# Nanobody designs against CcmA

The target was the cell shape determination protein CcmA from Hyphomicrobiaceae, possibly a single domain of it.

Target sequence: MREQAFYISADVRIGGSVITDNDVVVAGAVEGRITCRNLRIEPGAVITGDLIADEVDLAGIVRGNVFAHVLYLRSSCQVFGDIFHE

Starting nanobody, numbered sequentially along the chain: QVQLVESGGGSVQAGGSLRLSCAASGSTDSLGLMGWFRQAPGKEREGVAALLKVINKTYYADSVKGRFTVSLDNAKNTVYLQMNSLKPEDTALYYCAAADVVVLGRNPFDNIKYWGQGTQVTVSA

Modelled complex:
Amino acid sequence: MREQAFYISADVRIGGSVITDNDVVVAGAVEGRITCRNLRIEPGAVITGDLIADEVDLAGIVRGNVFAHVLYLRSSCQVFGDIFHE
Amino acid sequence: QVQLVESGGGSVQAGGSLRLSCAASGSTDSLGLMGWFRQAPGKEREGVAALLKVINKTYYADSVKGRFTVSLDNAKNTVYLQMNSLKPEDTALYYCAAADVVVLGRNPFDNIKYWGQGTQVTVSA
């Protein structure tokens, strides 16, 4: 079972960077960079900025680049930028 | 639930061409990947070609690059594998495959959810 993640709920809008050694789940909006262990972007979430993680599970919208060792792309996702894996 | 039905297999001499078809039915809008695997006798099943629908990109195994082309007819929910310049080592049972989720950065074929029954391709010297 994964450890409890830092959760950004759908009503939250963050301007700035999110930096953690642990997991992050985004249901809201982030305007900035996210750097974490495992990252899940839920349907309806919108990220403007780069994503840097070990694993990214992407179901929402990203306007920026994605850097991950492993990337899971759900049918609902949209990526407006480049994807870099390894 | 998705069902996959392959067709177009057969026998051909080296240097020839074949076109495989895979008709998908059911909840096909949820699919993120459709593609082709093959398995030769005594060998592990290997990914051959895939269309990553979510990001509109194609993947090819090194052994088939430049010779095989994967394409999709969305109106018919049918994925094709055009196989040109066939070699005896291409002889295998070819499977249509599909996944809900596209995986990048490790074996993308570890997440296959739907498989067809397979169609035999035999290439003689």
């Amino acid at each position: 079972m994964r450890e409890q993640a830092f959760y950004i709920s759908a009503d939250v809008r963050i301007g700035g960077s999110v930096i953690t050694d642990n997991d992050v789940v985004v249901a809201g909006a982030v305007e900035g960079r996210i750097t974490c262990r495992n990252l899940r972007i839920e349907p309806g979430a919108v990220i403007t900025g780069d994503l840097i993680a070990d694993e990214v599970d992407l179901a929402g919208i990203v306007r920026g680049n994605v850097f991950a060792h492993v990337l899971y792309l759900r049918s609902s996702c949209q990526v407006f930028g480049d994807i870099f894996h390894e | 639930q998705v069902q996959l039905v392959e067709s177009g297999g057969g026998s051909v001499q080296a240097g020839g061409s074949l076109r495989l078809s895979c008709a998908a039915s059911g909840s096909t809008d949820s699919l993120g990947l459709m593609g082709w695997f093959r398995q030769a006798p005594g060998k592990e099943r290997e990914g051959v070609a895939a269309l990553l629908k979510v990001i509109n990109k194609t993947y090819y195994a090194d052994s088939v690059k430049g010779r095989f082309t994967v394409s999709l007819d969305n109106a018919k929910n049918t994925v094709y594998l055009q196989m040109n310049s066939l070699k005896p080592e291409d002889t295998a049972l070819y499977y249509c495959a599909a996944a809900d989720v596209v995986v990048l950065g490790r074996n993308p074929f570890d997440n296959i959810k739907y498989w067809g029954q397979g169609t035999q391709v035999t290439v003689s010297a």

All structures and outcomes below were computed, and none was measured in an experiment.

## Design 1: R106L

Following R106L, predicted binding was reduced relative to the starting nanobody, the first template. In the binder's CDR3, R106 had rested against target V70 and hydrogen-bonded to target Y72. Leucine kept only the V70 contact, and new contacts made by binder V54 and I55 did not compensate. A purely hydrophobic side chain may be a poor match for this position.

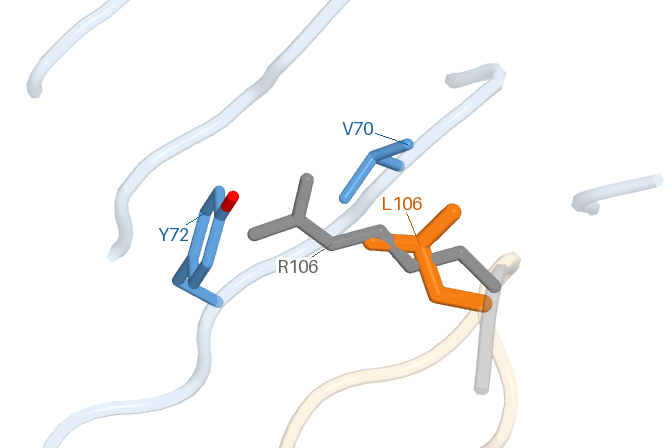
R106L beside target V70 and Y72, with the old side chain in gray, the new one in orange and target residues in blue. The close-ups each come from a single predicted structure, whose polar contacts are dashed; the text follows the consensus of the predictions, so the two can differ.

## Design 2: S30D+G32A+L104I

In the predictions, S30D+G32A+L104I appeared to boost binding, and this design became the template. In CDR1, S30 had only grazed target S75, whereas D30 formed a backbone hydrogen bond to it. A32 also settled against S75, as did V54 in CDR2. In CDR3, I104 kept the backbone hydrogen bond to target L71 and the packing against L71 and H85, but gave up leucine's contacts with L73 and I83. A closer fit around S75 may have helped, though no single mutation can be credited.

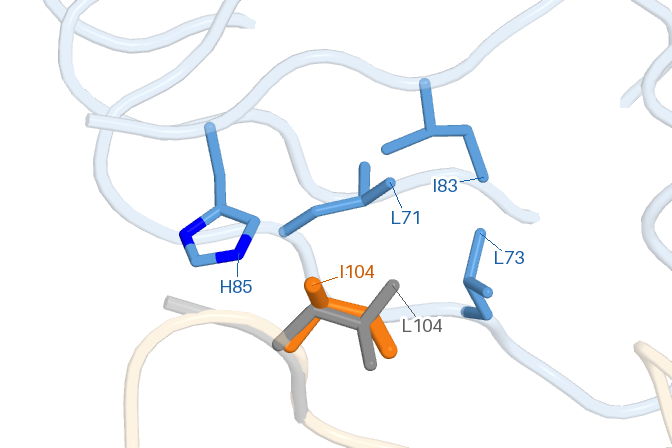
L104I with target L71, L73, I83 and H85.

## Design 3: K57S

The modelled interface after K57S was plausibly as stable as before, so the template was kept. Neither lysine nor serine made lasting contact with the target from this CDR2 position, which probably explains why length and charge mattered little.

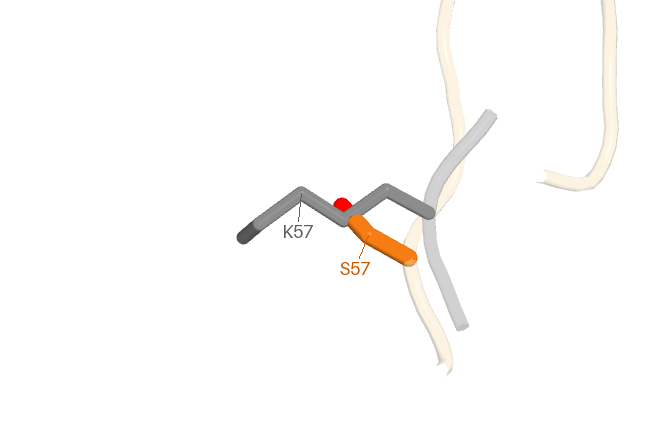
K57S, with no target residue near enough to be drawn.

## Design 4: V54Q

Carrying V54Q, the predicted complex appeared less stable than the template, and the mutation was dropped. V54 in CDR2 had lain against target L73 and S75. Glutamine stayed on S75 and hydrogen-bonded to its backbone, but left L73. Binder R106 also gained a salt bridge to target E55. The nonpolar contact with L73 seems to have been worth more than these polar additions.

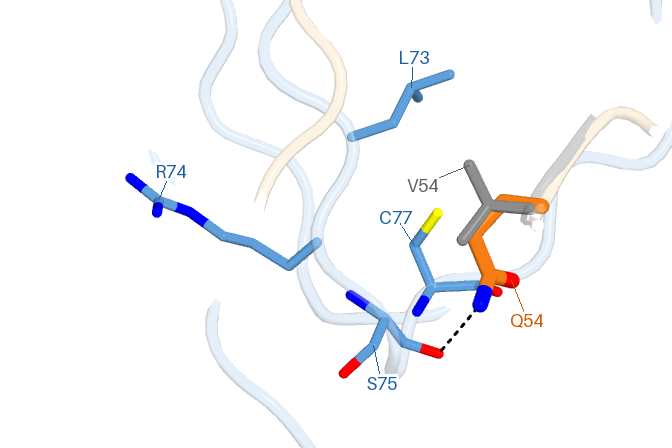
V54Q with target L73, R74, S75 and C77.

## Design 5: I55L+V101T+R106K

Following I55L+V101T+R106K, predicted binding was essentially unaltered, and the template stayed. L55 in CDR2 covered target L73 as isoleucine had. In CDR3, V101 had touched target Y72, L73 and R74. Threonine, similar in shape but bearing a hydroxyl, kept the Y72 contact and hydrogen-bonded to R74. K106 remained on target V70 without bonding to Y72. These conservative mutations were tolerated together, although gains and losses could have cancelled.

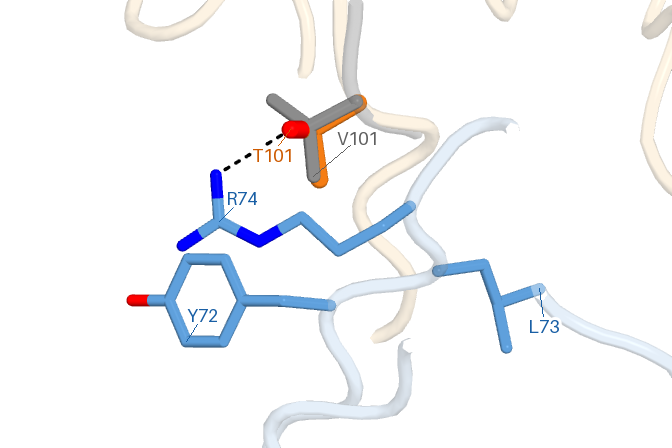
V101T with target Y72, L73 and R74.

## Design 6: D29G

D29G appeared to be neutral for computed binding and was not kept. Aspartate and glycine both merely brushed target S75 from CDR1, suggesting that this side chain contributed little. The salt bridge between binder R106 and target E55 reappeared without evident benefit.

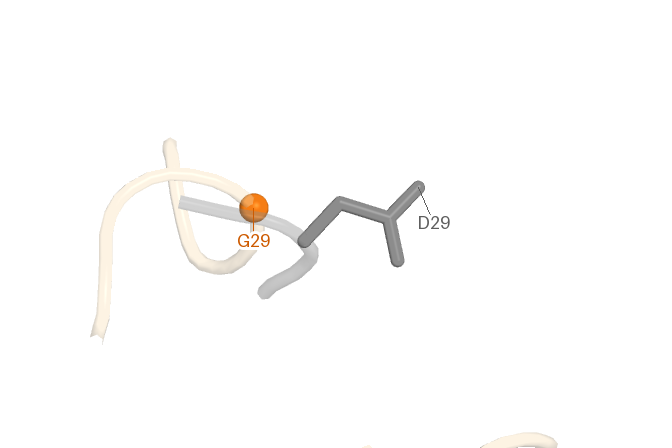
D29G, with no target residue within drawing range.

## Design 7: R106Q

The predicted interface after R106Q was plausibly as stable as the template's, which remained in use. Glutamine lost the hydrogen bond to target Y72 and scarcely reached V70. Neither that bond nor the positive charge therefore seemed essential. Leucine's poorer showing in design 1 may instead have reflected a preference for polar side chains, although it was tested on an earlier template.

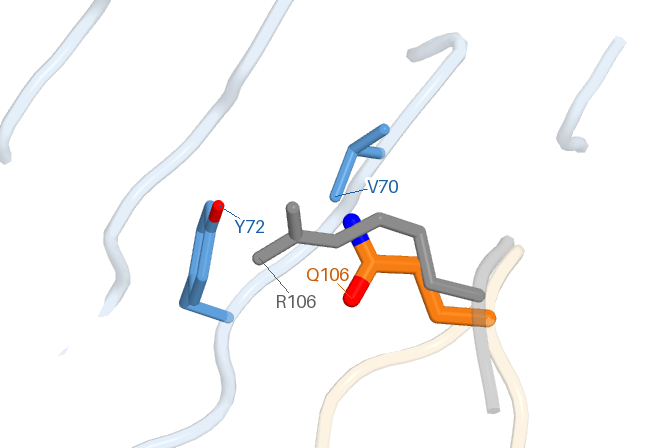
R106Q with target V70 and Y72.

## Design 8: V103F

Carrying V103F, the modelled complex appeared far less stable than the template, and the mutation was discarded. Both valine and phenylalanine sat against target Y72, but binder R106 lost its hydrogen bond to that tyrosine. Design 7 had tolerated the same loss, so it was unlikely to be the whole cause. V103 lay between the CDR3 residues whose backbones bonded to target L71 and L73, and a bulky ring may have strained this strand-like pairing.

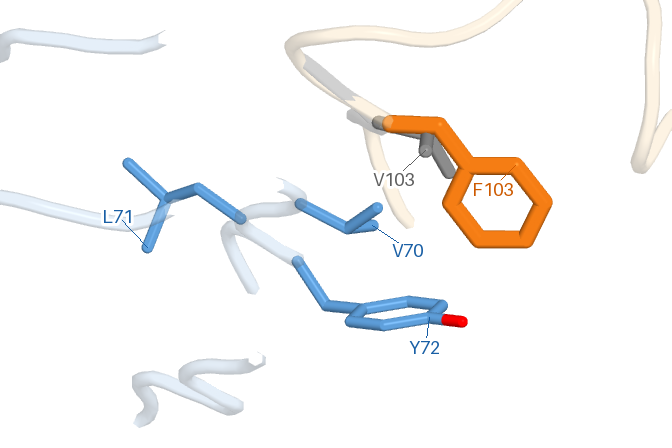
V103F with target V70, L71 and Y72.

## Design 9: I55H

Following I55H, predicted binding was greatly reduced, leaving the template in place. I55 had made hydrophobic contact with target L73, whereas histidine only skimmed target V79. Binder D30 also lost its backbone hydrogen bond to target S75. A polar ring was probably a poor substitute for an aliphatic group beside L73.

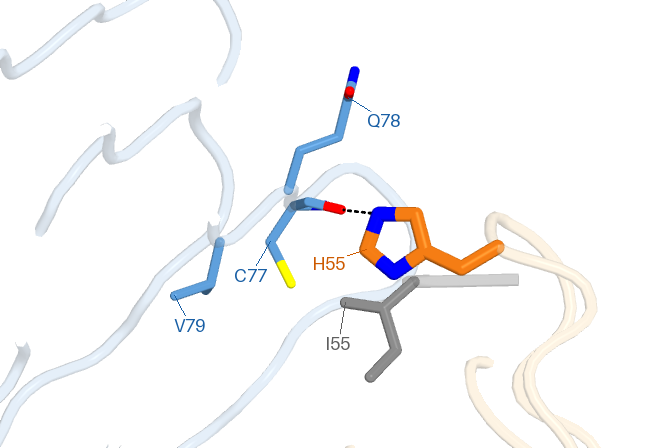
I55H with target C77, Q78 and V79, shown with the old binder superimposed on the new pose.

## Design 10: I55N

I55N appeared to compromise computed binding severely and was also set aside. The nanobody could not be placed reliably on the target, so no new contacts could be read. Together with histidine and the leucine of design 5, this suggested that position 55 favored an aliphatic side chain facing target L73.

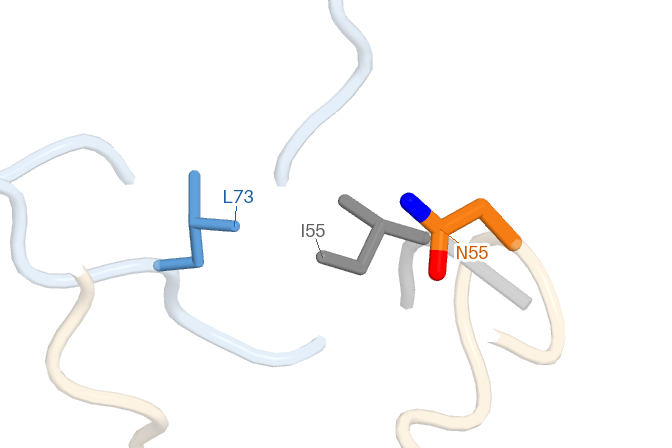
I55N with target L73.

## Design 11: V54N+I55M+V103L

The modelled interface after V54N+I55M+V103L was plausibly far less stable, and the template was retained. The original residues had covered target L73 and S75 from CDR2 and Y72 from CDR3, while the mutant had no dependable binding position. All three sites had been sensitive to single mutations, but the damage here could not be assigned to any one.

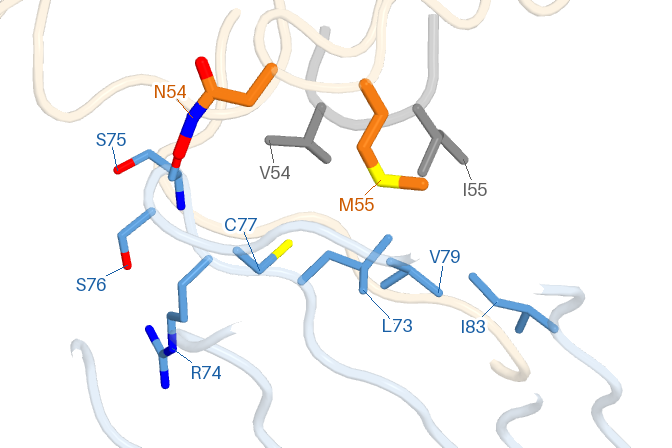
V54N and I55M with target L73, R74, S75, S76, C77, V79 and I83.

## Design 12: D100E

Carrying D100E, the predicted complex appeared as stable as the template, which was kept. Both acidic residues made only glancing contact from CDR3 with target L73, R74 and S75, so the extra methylene apparently offered little. Elsewhere, binder R106 gained the salt bridge to target E55, and binder D30 lost its bond to S75.

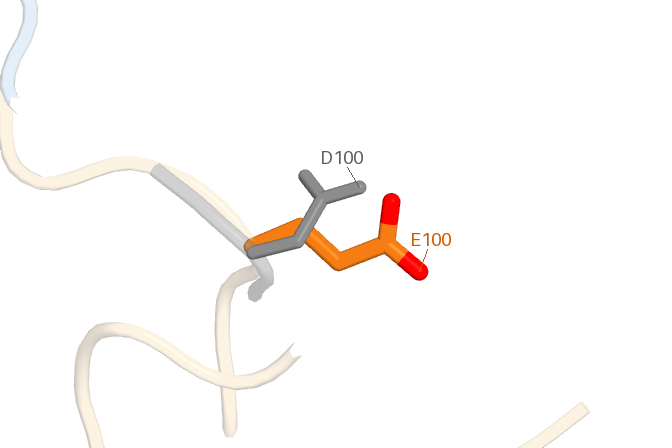
D100E, with no target residue close enough to be shown.

## Design 13: L31I+V101A+G105L

Following L31I+V101A+G105L, predicted binding was sharply reduced, and none of the mutations was kept. L31 had lain at the fringe of target S75, V101 against Y72, L73 and R74, and G105 loosely beside H69 and H85. The mutant's placement was too uncertain to interpret. Alanine may have removed useful packing, or replacing glycine may have restricted the CDR3 backbone, but these effects were not separated.

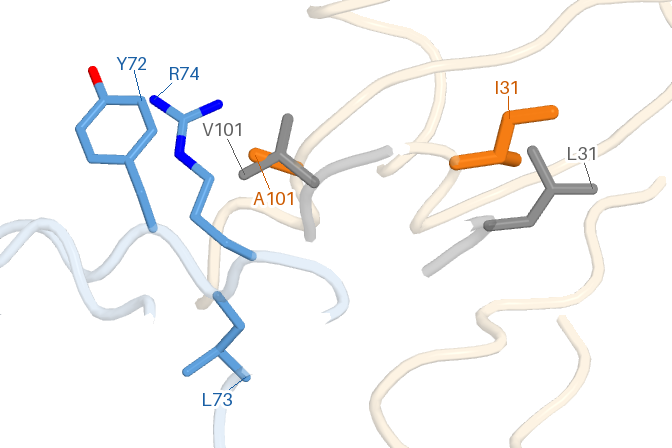
V101A and L31I with target Y72, L73 and R74.

## Design 14: L31G+D100K+V103Y

In the predictions, L31G+D100K+V103Y appeared to compromise binding heavily, so the template stood. Again, no trustworthy arrangement of the complex emerged. Y103 put an aromatic ring where valine had met target Y72, echoing design 8. K100 placed a positive charge near target R74, and G31 removed a side chain near target S75. Any of these could have contributed.

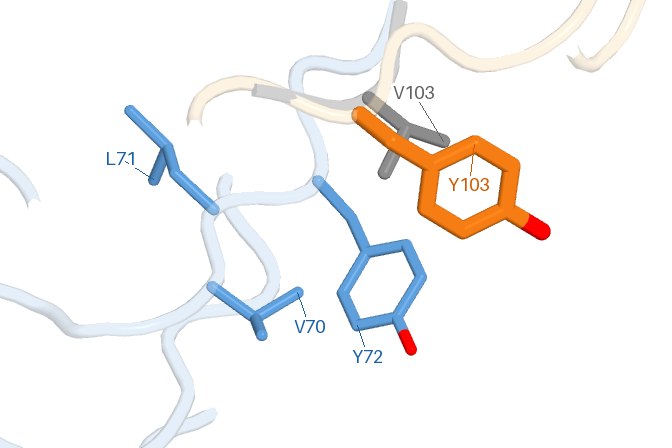
V103Y with target V70, L71 and Y72.

## Design 15: P108I

The modelled interface after P108I was plausibly more stable, and this design became the template. Neither residue held a lasting contact with the target from CDR3. Binder R106 gained the salt bridge to target E55, but that had also occurred in neutral and worse designs, so the contacts did not explain the gain. Removing proline's backbone constraint may have let the loop settle more favorably.

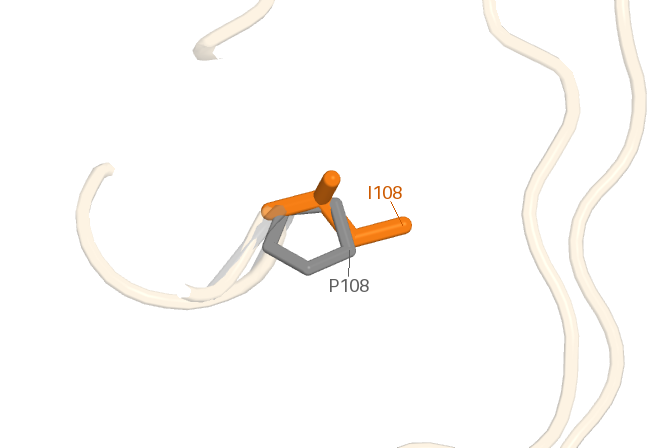
P108I, with no target residue lying near enough to be drawn.

## Design 16: V102N

Carrying V102N, the predicted complex appeared more stable than the template and replaced it. Asparagine kept the CDR3 backbone hydrogen bond to target L73 but gave up valine's packing against it. Binder I104 now lay against L73, and binder D100 formed a salt bridge with target R74. Meanwhile, binder A32 lost contact with S75, and binder I55 with L73. The benefit may have come from this rearrangement of neighboring residues.

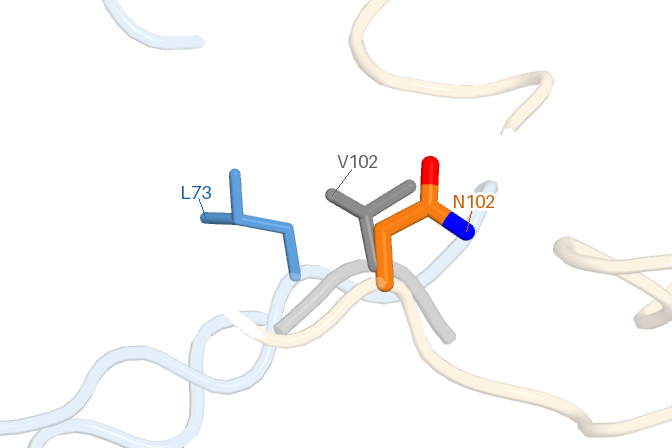
V102N with target L73.

## Design 17: N102F

Following N102F, predicted binding was greatly reduced, and N102 was retained. Phenylalanine preserved the backbone hydrogen bond to target L73 and packed against that residue, while binder I104 gained contact with target I83. The added contacts did not account for the loss. Since the smaller valine and asparagine both fared better, the ring may have been too large to fit without strain.

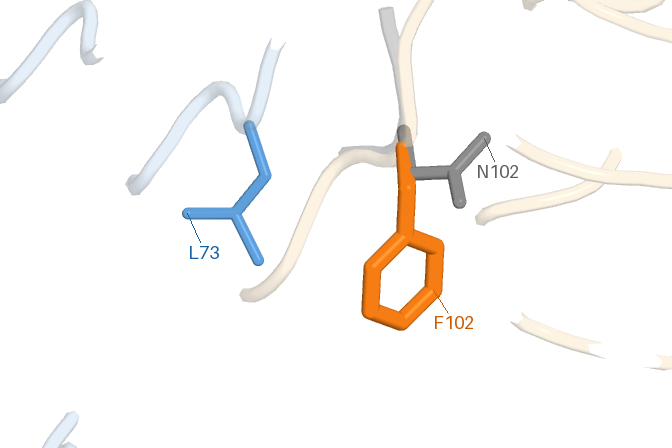
N102F with target L73.

## Final design

The best design overall was design 16, carrying S30D+G32A+V102N+L104I+P108I. Its interface was modelled with confidence, and its predicted binding was far better than that of the starting nanobody.

Final sequence: QVQLVESGGGSVQAGGSLRLSCAASGSTDDLALMGWFRQAPGKEREGVAALLKVINKTYYADSVKGRFTVSLDNAKNTVYLQMNSLKPEDTALYYCAAADVNVIGRNIFDNIKYWGQGTQVTVSA

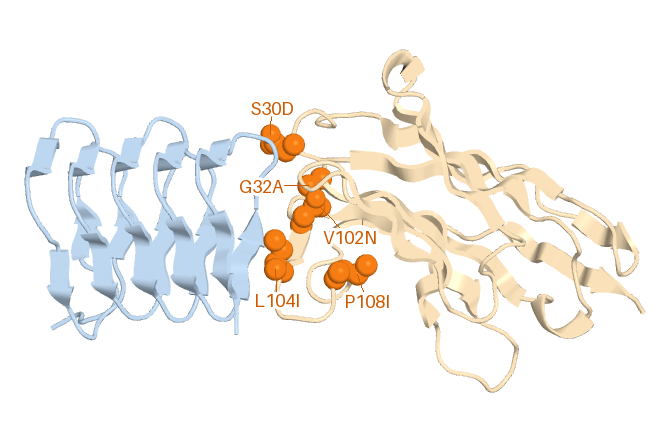
The whole final complex, with the target in pale blue, the binder in pale orange and side chains that differ from the start as orange spheres.

## What the predictions favored

The predictions favored a CDR3 running along the target's V70–L73 strand, with the backbones of binder N102 and I104 hydrogen-bonded to L73 and L71. Compact side chains suited this stretch: valine at 101 against target Y72 and R74, asparagine at 102, valine at 103 against Y72, and isoleucine at 104 against L73 and H85. Beside it, binder D100 paired with target R74, and binder N111 rested on Y72. Position 106, over target V70, accepted arginine or glutamine, and isoleucine was preferred to proline at 108.

CDR2 did best with aliphatic residues: V54 against target L73 and S75, and I55, although its L73 contact was absent from the final model. CDR1 reached S75 through a backbone hydrogen bond, made by D29 in the final design.

The predictions argued against aromatic rings at binder positions 102 and 103, polar replacements at 54 and 55, and leucine at 106. They favored preserving the backbone pairing with well-fitting side chains over simply adding contacts.